User: The target is a response regulator transcription factor from Streptomyces.

Target sequence: MDHPPVIDEVELRILRLLCEGLGEAAIGRRVGLGHRTVQRRMRNLMTRWQVSGRVALGARAQELGLLSASGKG

Starting nanobody: QVQLQESGGGSVQAGGSLRLSCVASGSIIEIPRMDWYRQAPGKQRELVAGITSGGSTKYGDFVKGRFTISRDNAKNTVYLQMDSLKPEDTAVYYCAALVRLPNGYYYNYWGHGTQVTVSS

Folding the sequences together gives this model.
């Protein structure tokens, strides 16, 4: 596989917690990462997906079907 | 790896119908989203329709209720029912999918495309 992924498992966990309303420090505690690492991963994802800001990031994730687990098993 | 294979394209007169299918095969853990795109000669590729594994849909503005996307999650297959076809729908139609692989990562895959030709 020579192409970079759209999102990895860690980034997806961060993204889902962000969309639940957690701040970056709280996300870090939940996923076992430092605050700065969470910020870096979120910035990298925003660049990769060509979006600006947390709202746009969440909207793109919903569009991709990555947040559909809410209310679903 | 993962392969997407479209089928169901062809020629039809204006006002007619076609049903496209696309099956995803390979080492697949899940497919959060499957889409249909189209591209006519000299034009930019555009989204026709998309559907999530949970069933949420969206459509390009030009569809105006004429096309319906659906999927069968058990078969890793997406469908596009195209009714009331117009000559401007003539294009190559591409299947696309966001796929989770066994390594846990998500990647975009594209099919080869299938030609749809609508004549007056």
């Amino acid at each position: 596989m020579d192409h970079p992924p759209v999102i990895d498992e860690v980034e997806l966990r961060i993204l889902r917690l962000l969309c639940e309303g957690l701040g970056e420090a709280a996300i870090g505690r939940r996923v076992g990462l430092g605050h700065r690492t969470v910020q870096r991963r979120m910035r990298n994802l925003m660049t990769r997906w060509q979006v600006s800001g947390r709202v746009a990031l969440g909207a793109r994730a919903q569009e991709l079907g990555l947040l559909s687990a809410s209310g679903k098993g | 790896q993962v392969q997407l294979q479209e089928s169901g394209g062809g020629s039809v007169q204006a006002g007619g119908s076609l049903r496209l299918s696309c099956v995803a095969s390979g080492s697949i853990i899940e497919i959060p989203r499957m889409d249909w795109y189209r591209q006519a000669p000299g034009k930019q590729r555009e989204l026709v329709a998309g559907i999530t594994s949970g069933g949420s849909t969206k459509y390009g503005d030009f569809v105006k209720g004429r096309f319906t996307i659906s999927r069968d999650n058990a078969k890793n297959t997406v469908y596009l029912q195209m009714d009331s076809l117009k000559p401007e729908d003539t294009a190559v139609y591409y299947c696309a999918a966001l796929v989770r692989l066994p390594n846990g990562y998500y990647y975009n895959y594209w099919g080869h495309g299938t030609q749809v030709t609508v004549s007056s």

Advisor: All the structures and binding outcomes here are computational estimates, and none has been measured.

User: Numbering each chain sequentially, what does Tyr105→Asn do in the nanobody's CDR3?

Advisor: This mutant is predicted to bind better and becomes the running best. Like tyrosine, asparagine lies against the target's Pro5 and Asp8, but it adds a hydrogen bond to the backbone of Glu9. That bond may explain the gain, which comes even though binder Arg33 stops packing against target Glu63.

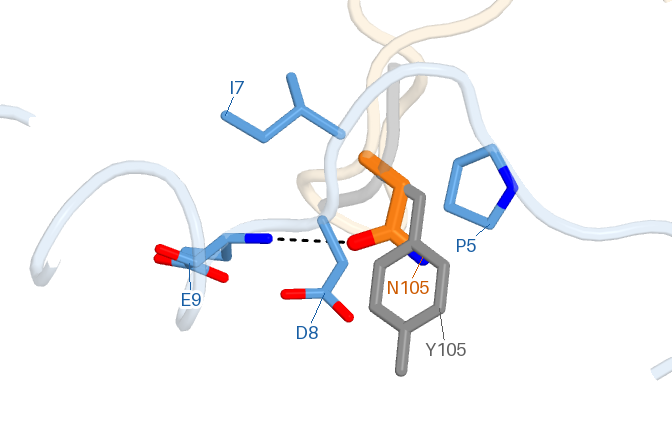
Tyr105→Asn beside target Pro5, Ile7, Asp8 and Glu9, with the old side chain gray, the new one orange and the target blue. The close-ups each come from a single predicted structure, whose polar contacts are dashed; the discussion ignores those that don't recur across predictions.

User: What about Arg33→Lys + Tyr107→Leu?

Advisor: It is predicted to bind worse. In CDR1, Lys33 touches the target's Glu63 and Leu64 but lacks arginine's hydrogen bond to the Glu63 backbone. In CDR3, Leu107 meets target His3 and Pro5, as tyrosine does in this comparison. Binder Asn105 also loses its hydrogen bond. The missing bonds could account for the decline, though neither change is isolated.

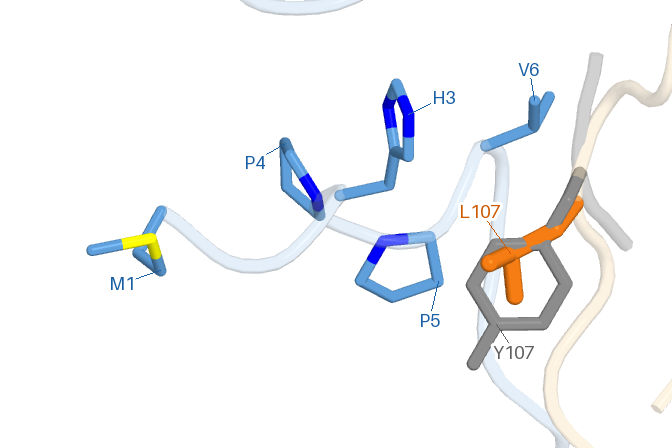
Tyr107→Leu with target Met1, His3, Pro4, Pro5 and Val6.

User: And Thr52→Ile + Tyr106→Phe?

Advisor: The pair is predicted to bind better, so the running best now carries both alongside Asn105. Ile52, in CDR2, still rests on target Gly65. Phe106 keeps the backbone hydrogen bonds to target Val6 and Ile7 and the contacts with Ile7, Leu12 and Leu66. Shedding hydroxyl groups may suit these nonpolar surroundings, but the unchanged contacts don't reveal which change helps.

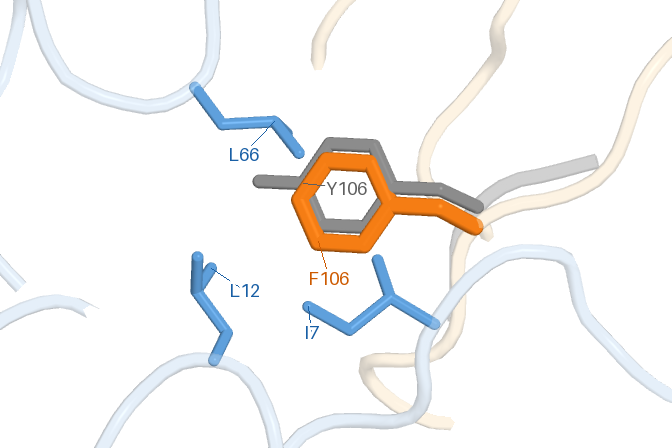
Tyr106→Phe among target Ile7, Leu12 and Leu66.

User: How does Ile52→Trp + Ser53→Met + Gly104→Ile + Asn105→Thr fare?

Advisor: It is predicted to bind far worse, and it has no reliable placement on the target. In the running best, Ile52 sits against target Gly65, Asn105 bonds to the Glu9 backbone, and Ser53 and Gly104 only graze the surface. Tryptophan might crowd the Gly65 site and threonine might miss the bond, but both are guesses.

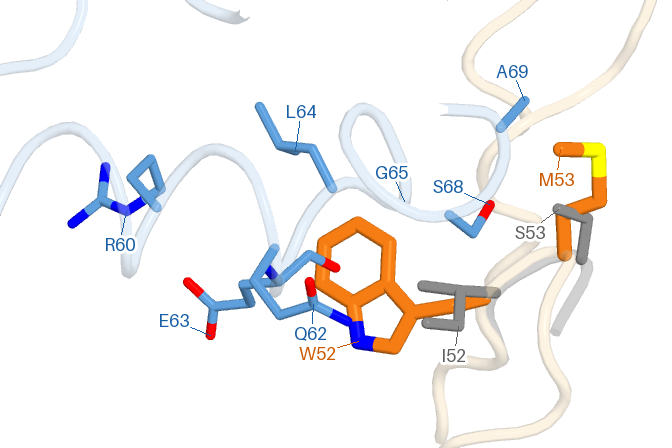
Ile52→Trp and Ser53→Met, overlaid on the running best's pose near target Glu63, Leu64, Gly65 and Ser68.

User: What happens with Gly104→Arg?

Advisor: Predicted binding stays about the same. Glycine only skims the target's Asp8 and Glu9, whereas arginine leans on Glu9 and forms a salt bridge with it. Meanwhile binder Tyr107 loses touch with target Met1. A surface salt bridge competes with water, which may be why it adds so little.

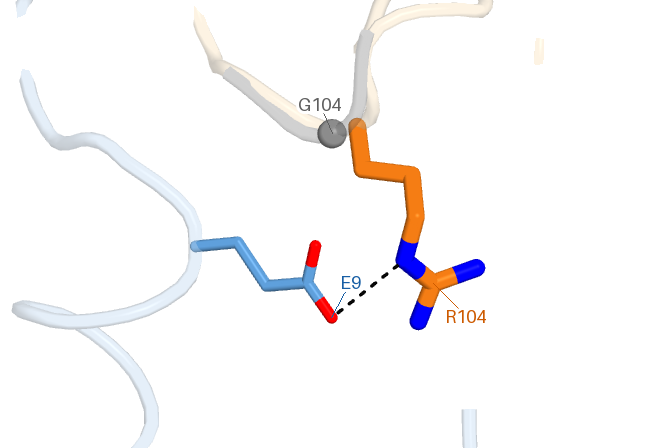
Gly104→Arg beside target Glu9.

User: And Gly104→Arg + Tyr109→Met?

Advisor: This mutant is also predicted to bind about as well as the running best. Arg104 again pairs with target Glu9, and Met109 takes over tyrosine's contact with target Met1. Neither change is carried forward from here.

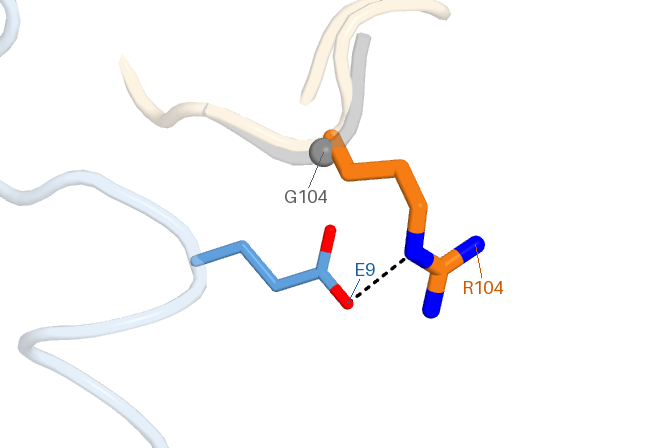
Gly104→Arg with target Glu9.

User: What does Gly54→Asp do in CDR2?

Advisor: It makes no real difference to predicted binding. Glycine has no consistent partner, and aspartate reaches target Ser68. This position seems peripheral enough to accept a charge without benefiting from it.

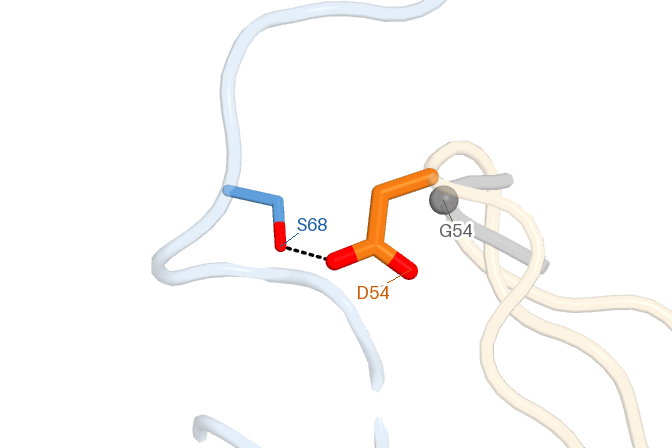
Gly54→Asp next to target Ser68.

User: How about Pro32→Tyr + Phe106→Arg?

Advisor: The mutant is predicted to bind far worse, with no dependable model of the complex. In the running best, Pro32 in CDR1 sits against target Gly65 and Leu66, and Phe106 against Ile7, Leu12 and Leu66. Placing a charge among those hydrophobic residues is probably costly, though exchanging a compact, rigid proline for tyrosine could also be responsible.

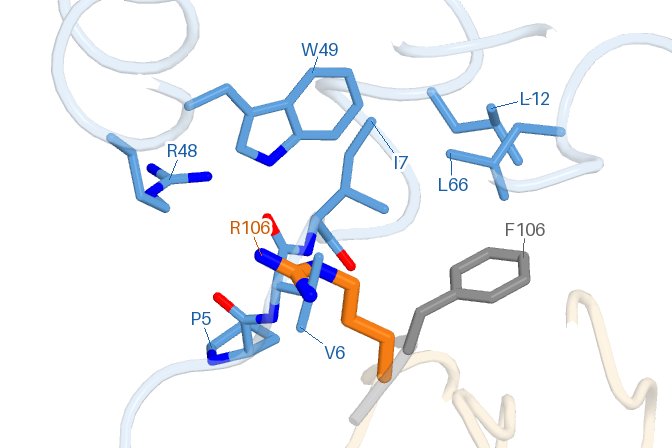
Phe106→Arg, overlaid on the running best's pose near target Ile7, Leu12 and Leu66.

User: What about Ile31→Val in CDR1?

Advisor: Binding is predicted to be essentially unchanged. Neither side chain keeps contact with the target, so trimming a methyl group plausibly matters little. Binder Tyr107 loses its contact with target Met1, again without apparent cost.

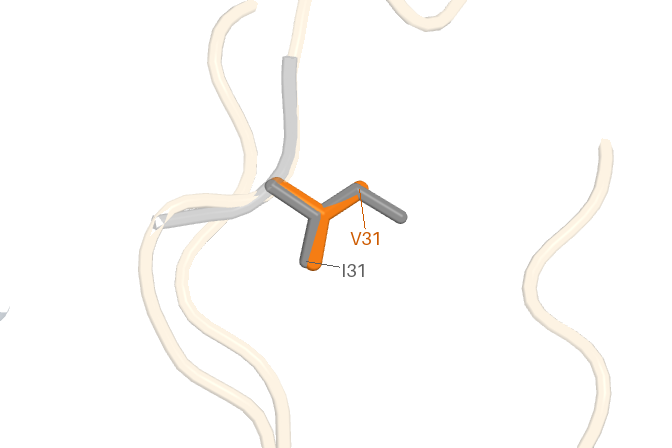
Ile31→Val, with no target residue close enough to be drawn.

User: And Ile52→Thr + Leu98→Val + Phe106→Tyr + Asn108→Asp?

Advisor: Together they are predicted to bind far worse. Thr52 and Tyr106 restore starting residues and keep the same partners. Leu98, in CDR3, spans the target's Val6, Leu64 and Leu66, but the shorter valine only brushes Leu64. Asp108 moves closer to target Val6, bringing a charge against a nonpolar side chain, and binder Arg33 regains its packing against target Glu63. Lost hydrophobic contact at 98 is a plausible cause, but it isn't isolated.

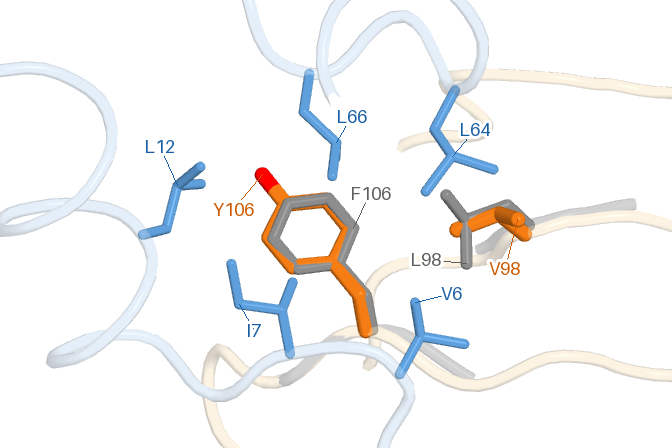
Phe106→Tyr and Leu98→Val with target Val6, Ile7, Leu12, Leu64 and Leu66.

User: What comes of Pro32→Asp + Arg33→His?

Advisor: That pair is predicted to bind far worse, and its position on the target is uncertain. Aspartate would put a charge where proline meets target Gly65 and Leu66. Histidine is shorter than arginine and may not reach the backbone of target Glu63. Either could unsettle CDR1.

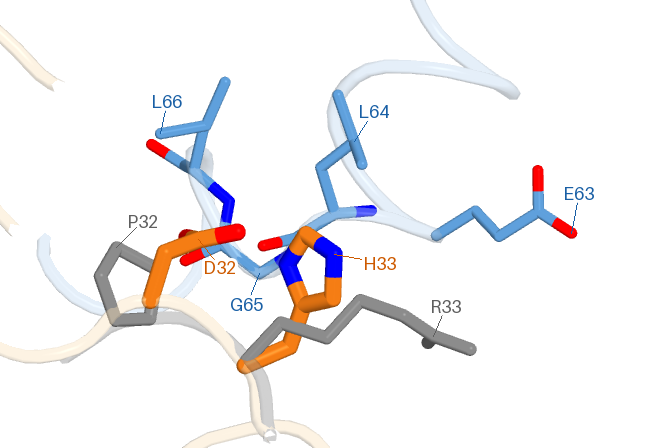
Arg33→His and Pro32→Asp, overlaid on the running best's pose beside target Glu63, Leu64, Gly65 and Leu66.

User: And Arg33→His + Lys58→Ile + Asn103→Lys + Gly104→Val?

Advisor: This one is predicted to bind far worse too, without a trustworthy bound structure. In the running best, Lys58 lightly touches target Glu63, while Asn103 and Gly104 skim Glu9. Arg33 has the firmest role, bonding to the Glu63 backbone and contacting Leu64. Its replacement is a reasonable suspect, although the other changes could contribute.

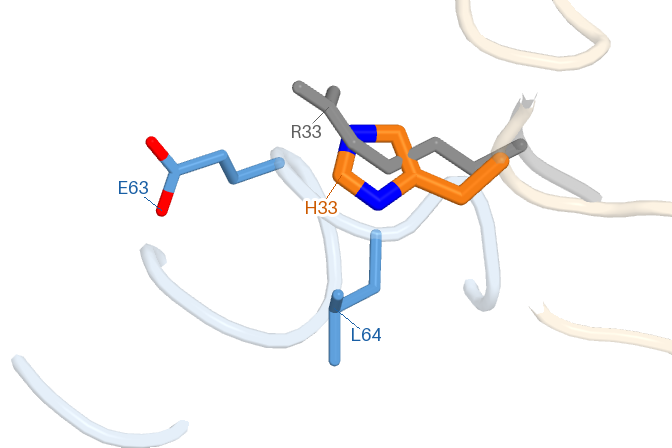
Arg33→His, overlaid on the running best's pose near target Glu63 and Leu64.

User: How does Lys58→Tyr + Leu98→Asn + Asn105→Leu + Tyr107→Phe do?

Advisor: It is predicted to bind far worse, and no convincing complex emerges. Asn98 would bring a polar group to the target's Val6, Leu64 and Leu66, and leucine's side chain at 105 cannot hydrogen-bond to Glu9. Tyr58 removes a positive charge near target Glu63, while Phe107 at least retains a ring. Their individual effects can't be separated.

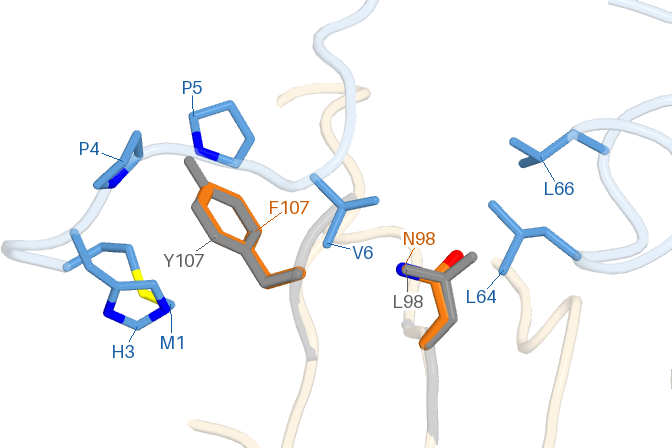
Tyr107→Phe and Leu98→Asn, overlaid on the running best's pose with target Met1, Pro4, Pro5, Val6, Leu64 and Leu66.

User: What about Ile52→Thr + Arg100→Ser?

Advisor: The prediction is that it binds worse. Thr52 still meets target Gly65. In CDR3, Arg100 is just within reach of target Glu9, whereas serine has no lasting contact. Binder Gly104 gains a backbone hydrogen bond with Glu9, and Tyr107 lets go of target Met1. Losing positive charge near the acidic Glu9 may matter, but these contacts don't settle it.

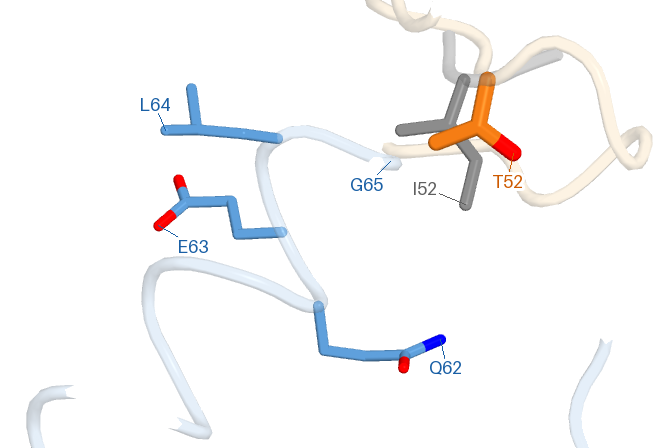
Ile52→Thr with target Gln62, Glu63, Leu64 and Gly65.

User: And Tyr109→Met by itself?

Advisor: It is predicted to bind much like the running best. Methionine touches target Met1 more lightly than tyrosine does, which suggests that little depends on this contact at the tip of the target's chain.

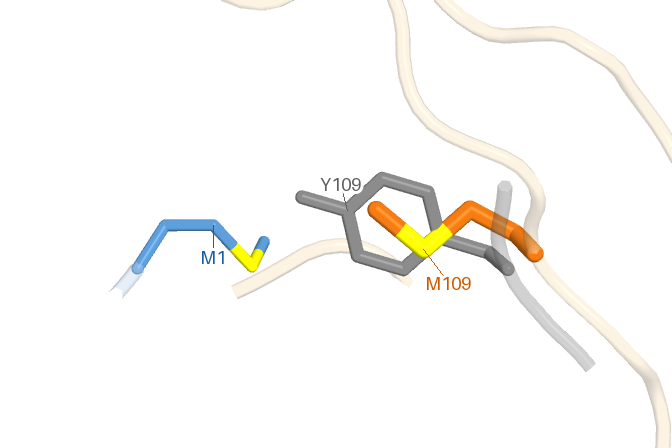
Tyr109→Met beside target Met1.

User: What does Ser53→Arg + Leu98→Ile + Asn105→Tyr + Phe106→Tyr give?

Advisor: A mutant that is predicted to bind far worse. Ile98 keeps target Leu64 but loses Val6 and Leu66, and Tyr105 gives up the bond to Glu9. Arg53 loses serine's faint contact with target Ser68, Tyr106 keeps the same partners, and binder Tyr107 trades target Met1 for His3. Isoleucine is as hydrophobic as leucine, so shape may matter at 98, though undoing earlier changes at 105 and 106 could hurt as well.

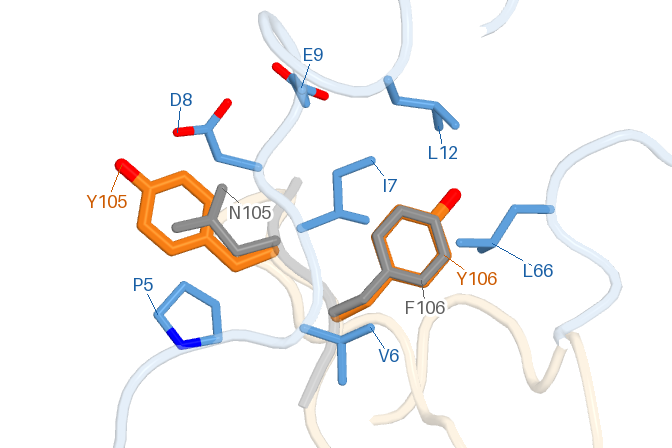
Phe106→Tyr and Asn105→Tyr with target Pro5, Ile7, Asp8, Glu9, Leu12 and Leu66.

User: How about Ile52→Thr + Arg100→Lys?

Advisor: Predicted binding is about level with the running best. Thr52 stays on target Gly65, and Lys100 has no regular partner. This mutant differs from the Ser100 one only at 100, so a long, positive side chain seems useful there even without direct contact. Isoleucine at 52 also looks dispensable.

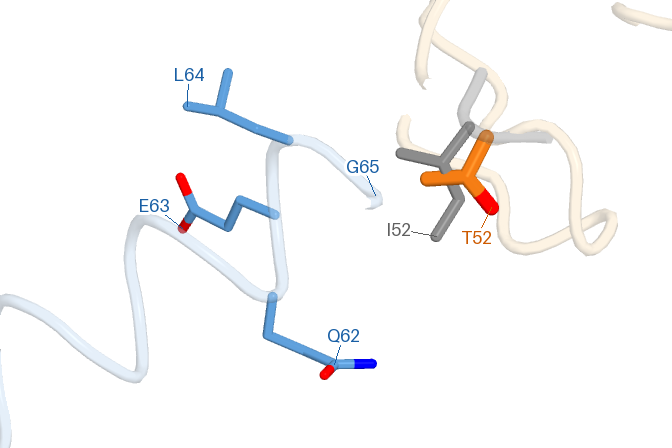
Ile52→Thr near target Gln62, Glu63, Leu64 and Gly65.

User: And Tyr107→Asn?

Advisor: It is predicted to bind worse. Tyrosine covers the target's Met1, Pro4 and Pro5, while asparagine reaches only Pro5. Binder Asn105 also loses its bond to target Glu9, although Gly104 gains a backbone bond there. Aromatic rings stack well against prolines, so the smaller, polar residue probably gives up useful packing.

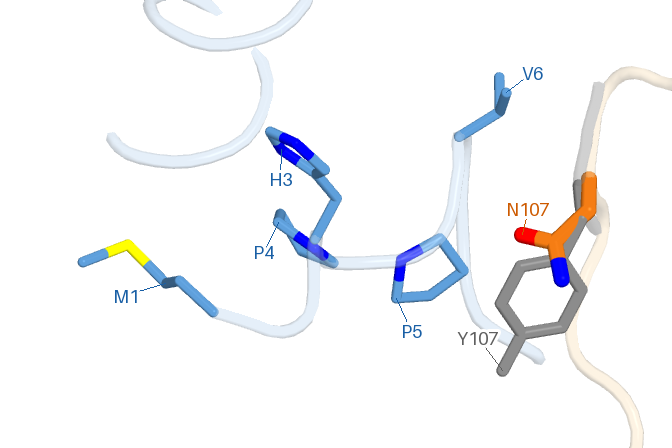
Tyr107→Asn with target Met1, His3, Pro4, Pro5 and Val6.

User: What about Gly54→Asp + Phe106→Ile + Asn108→Trp + Tyr109→Met?

Advisor: This mutant is predicted to bind better and becomes the running best. Trp108 lies against target Val6, which asparagine only grazes. Ile106 keeps the backbone bonds and the contacts with target Ile7 and Leu12, though both it and Leu98 lose Leu66. Asp54 brushes target Gln62, and Met109 meets Met1.

Elsewhere, binder Glu30 gains a salt bridge with target Arg16, and binder Arg100 contacts Leu12 while coming close to that same positive Arg16. Since the changes at 54 and 109 are each neutral alone, 106 and 108 are likelier sources of the gain, but neither is isolated.

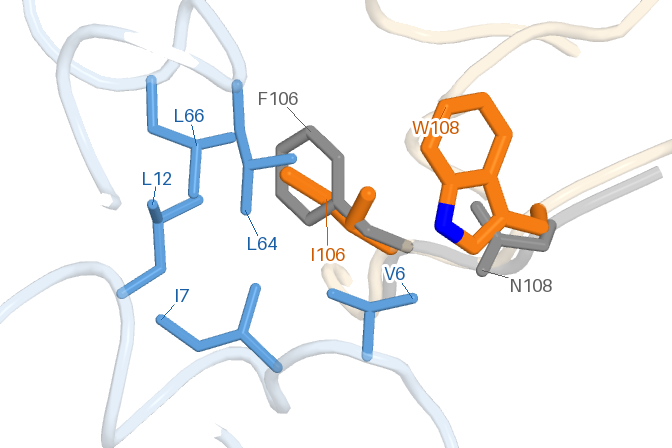
Phe106→Ile and Asn108→Trp with target Val6, Ile7, Leu12, Leu64 and Leu66.

User: Which design is best overall?

Advisor: That last mutant, which has a confidently modelled interface and is predicted to bind far better than the start. It carries Thr52→Ile + Gly54→Asp + Tyr105→Asn + Tyr106→Ile + Asn108→Trp + Tyr109→Met.

Its sequence is: QVQLQESGGGSVQAGGSLRLSCVASGSIIEIPRMDWYRQAPGKQRELVAGIISDGSTKYGDFVKGRFTISRDNAKNTVYLQMDSLKPEDTAVYYCAALVRLPNGNIYWMWGHGTQVTVSS

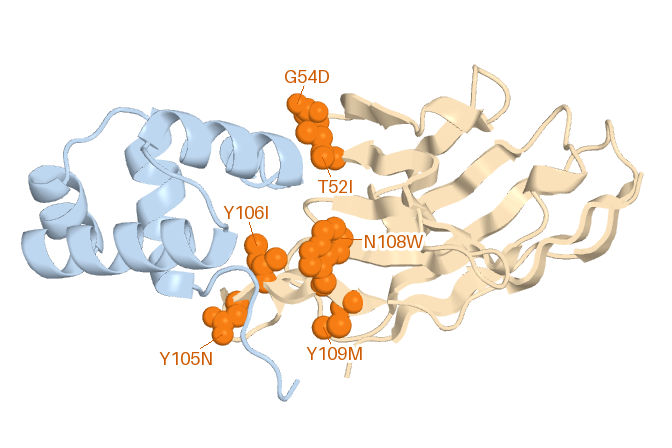
The final complex, with the target pale blue, the binder pale orange and side chains that differ from the start as orange spheres.

User: So what does this target want from a binder?

Advisor: The predictions favor a CDR3 that pairs backbone to backbone with target Val6 and Ile7 and covers the nonpolar surface around them. That means leucine at binder position 98, a hydrophobic residue at 106, tyrosine at 107 against the target's prolines, and possibly tryptophan at 108. Asn105 adds a hydrogen bond to the Glu9 backbone, and position 100 does better with arginine or lysine than with serine.

Around the target's Glu63 to Leu66, they favor keeping binder Pro32 and Arg33, with isoleucine or threonine at 52. Binder Glu30 and Lys58 supply salt bridges to target Arg16 and Glu63, though their value isn't isolated. Positions 31, 54, 104 and 109 tolerate the single changes tried.

The predictions argue against a small polar residue at 107 and, on less certain evidence from combined changes, against charge at 106, bulk at 52, and replacing Pro32, Arg33 or Leu98.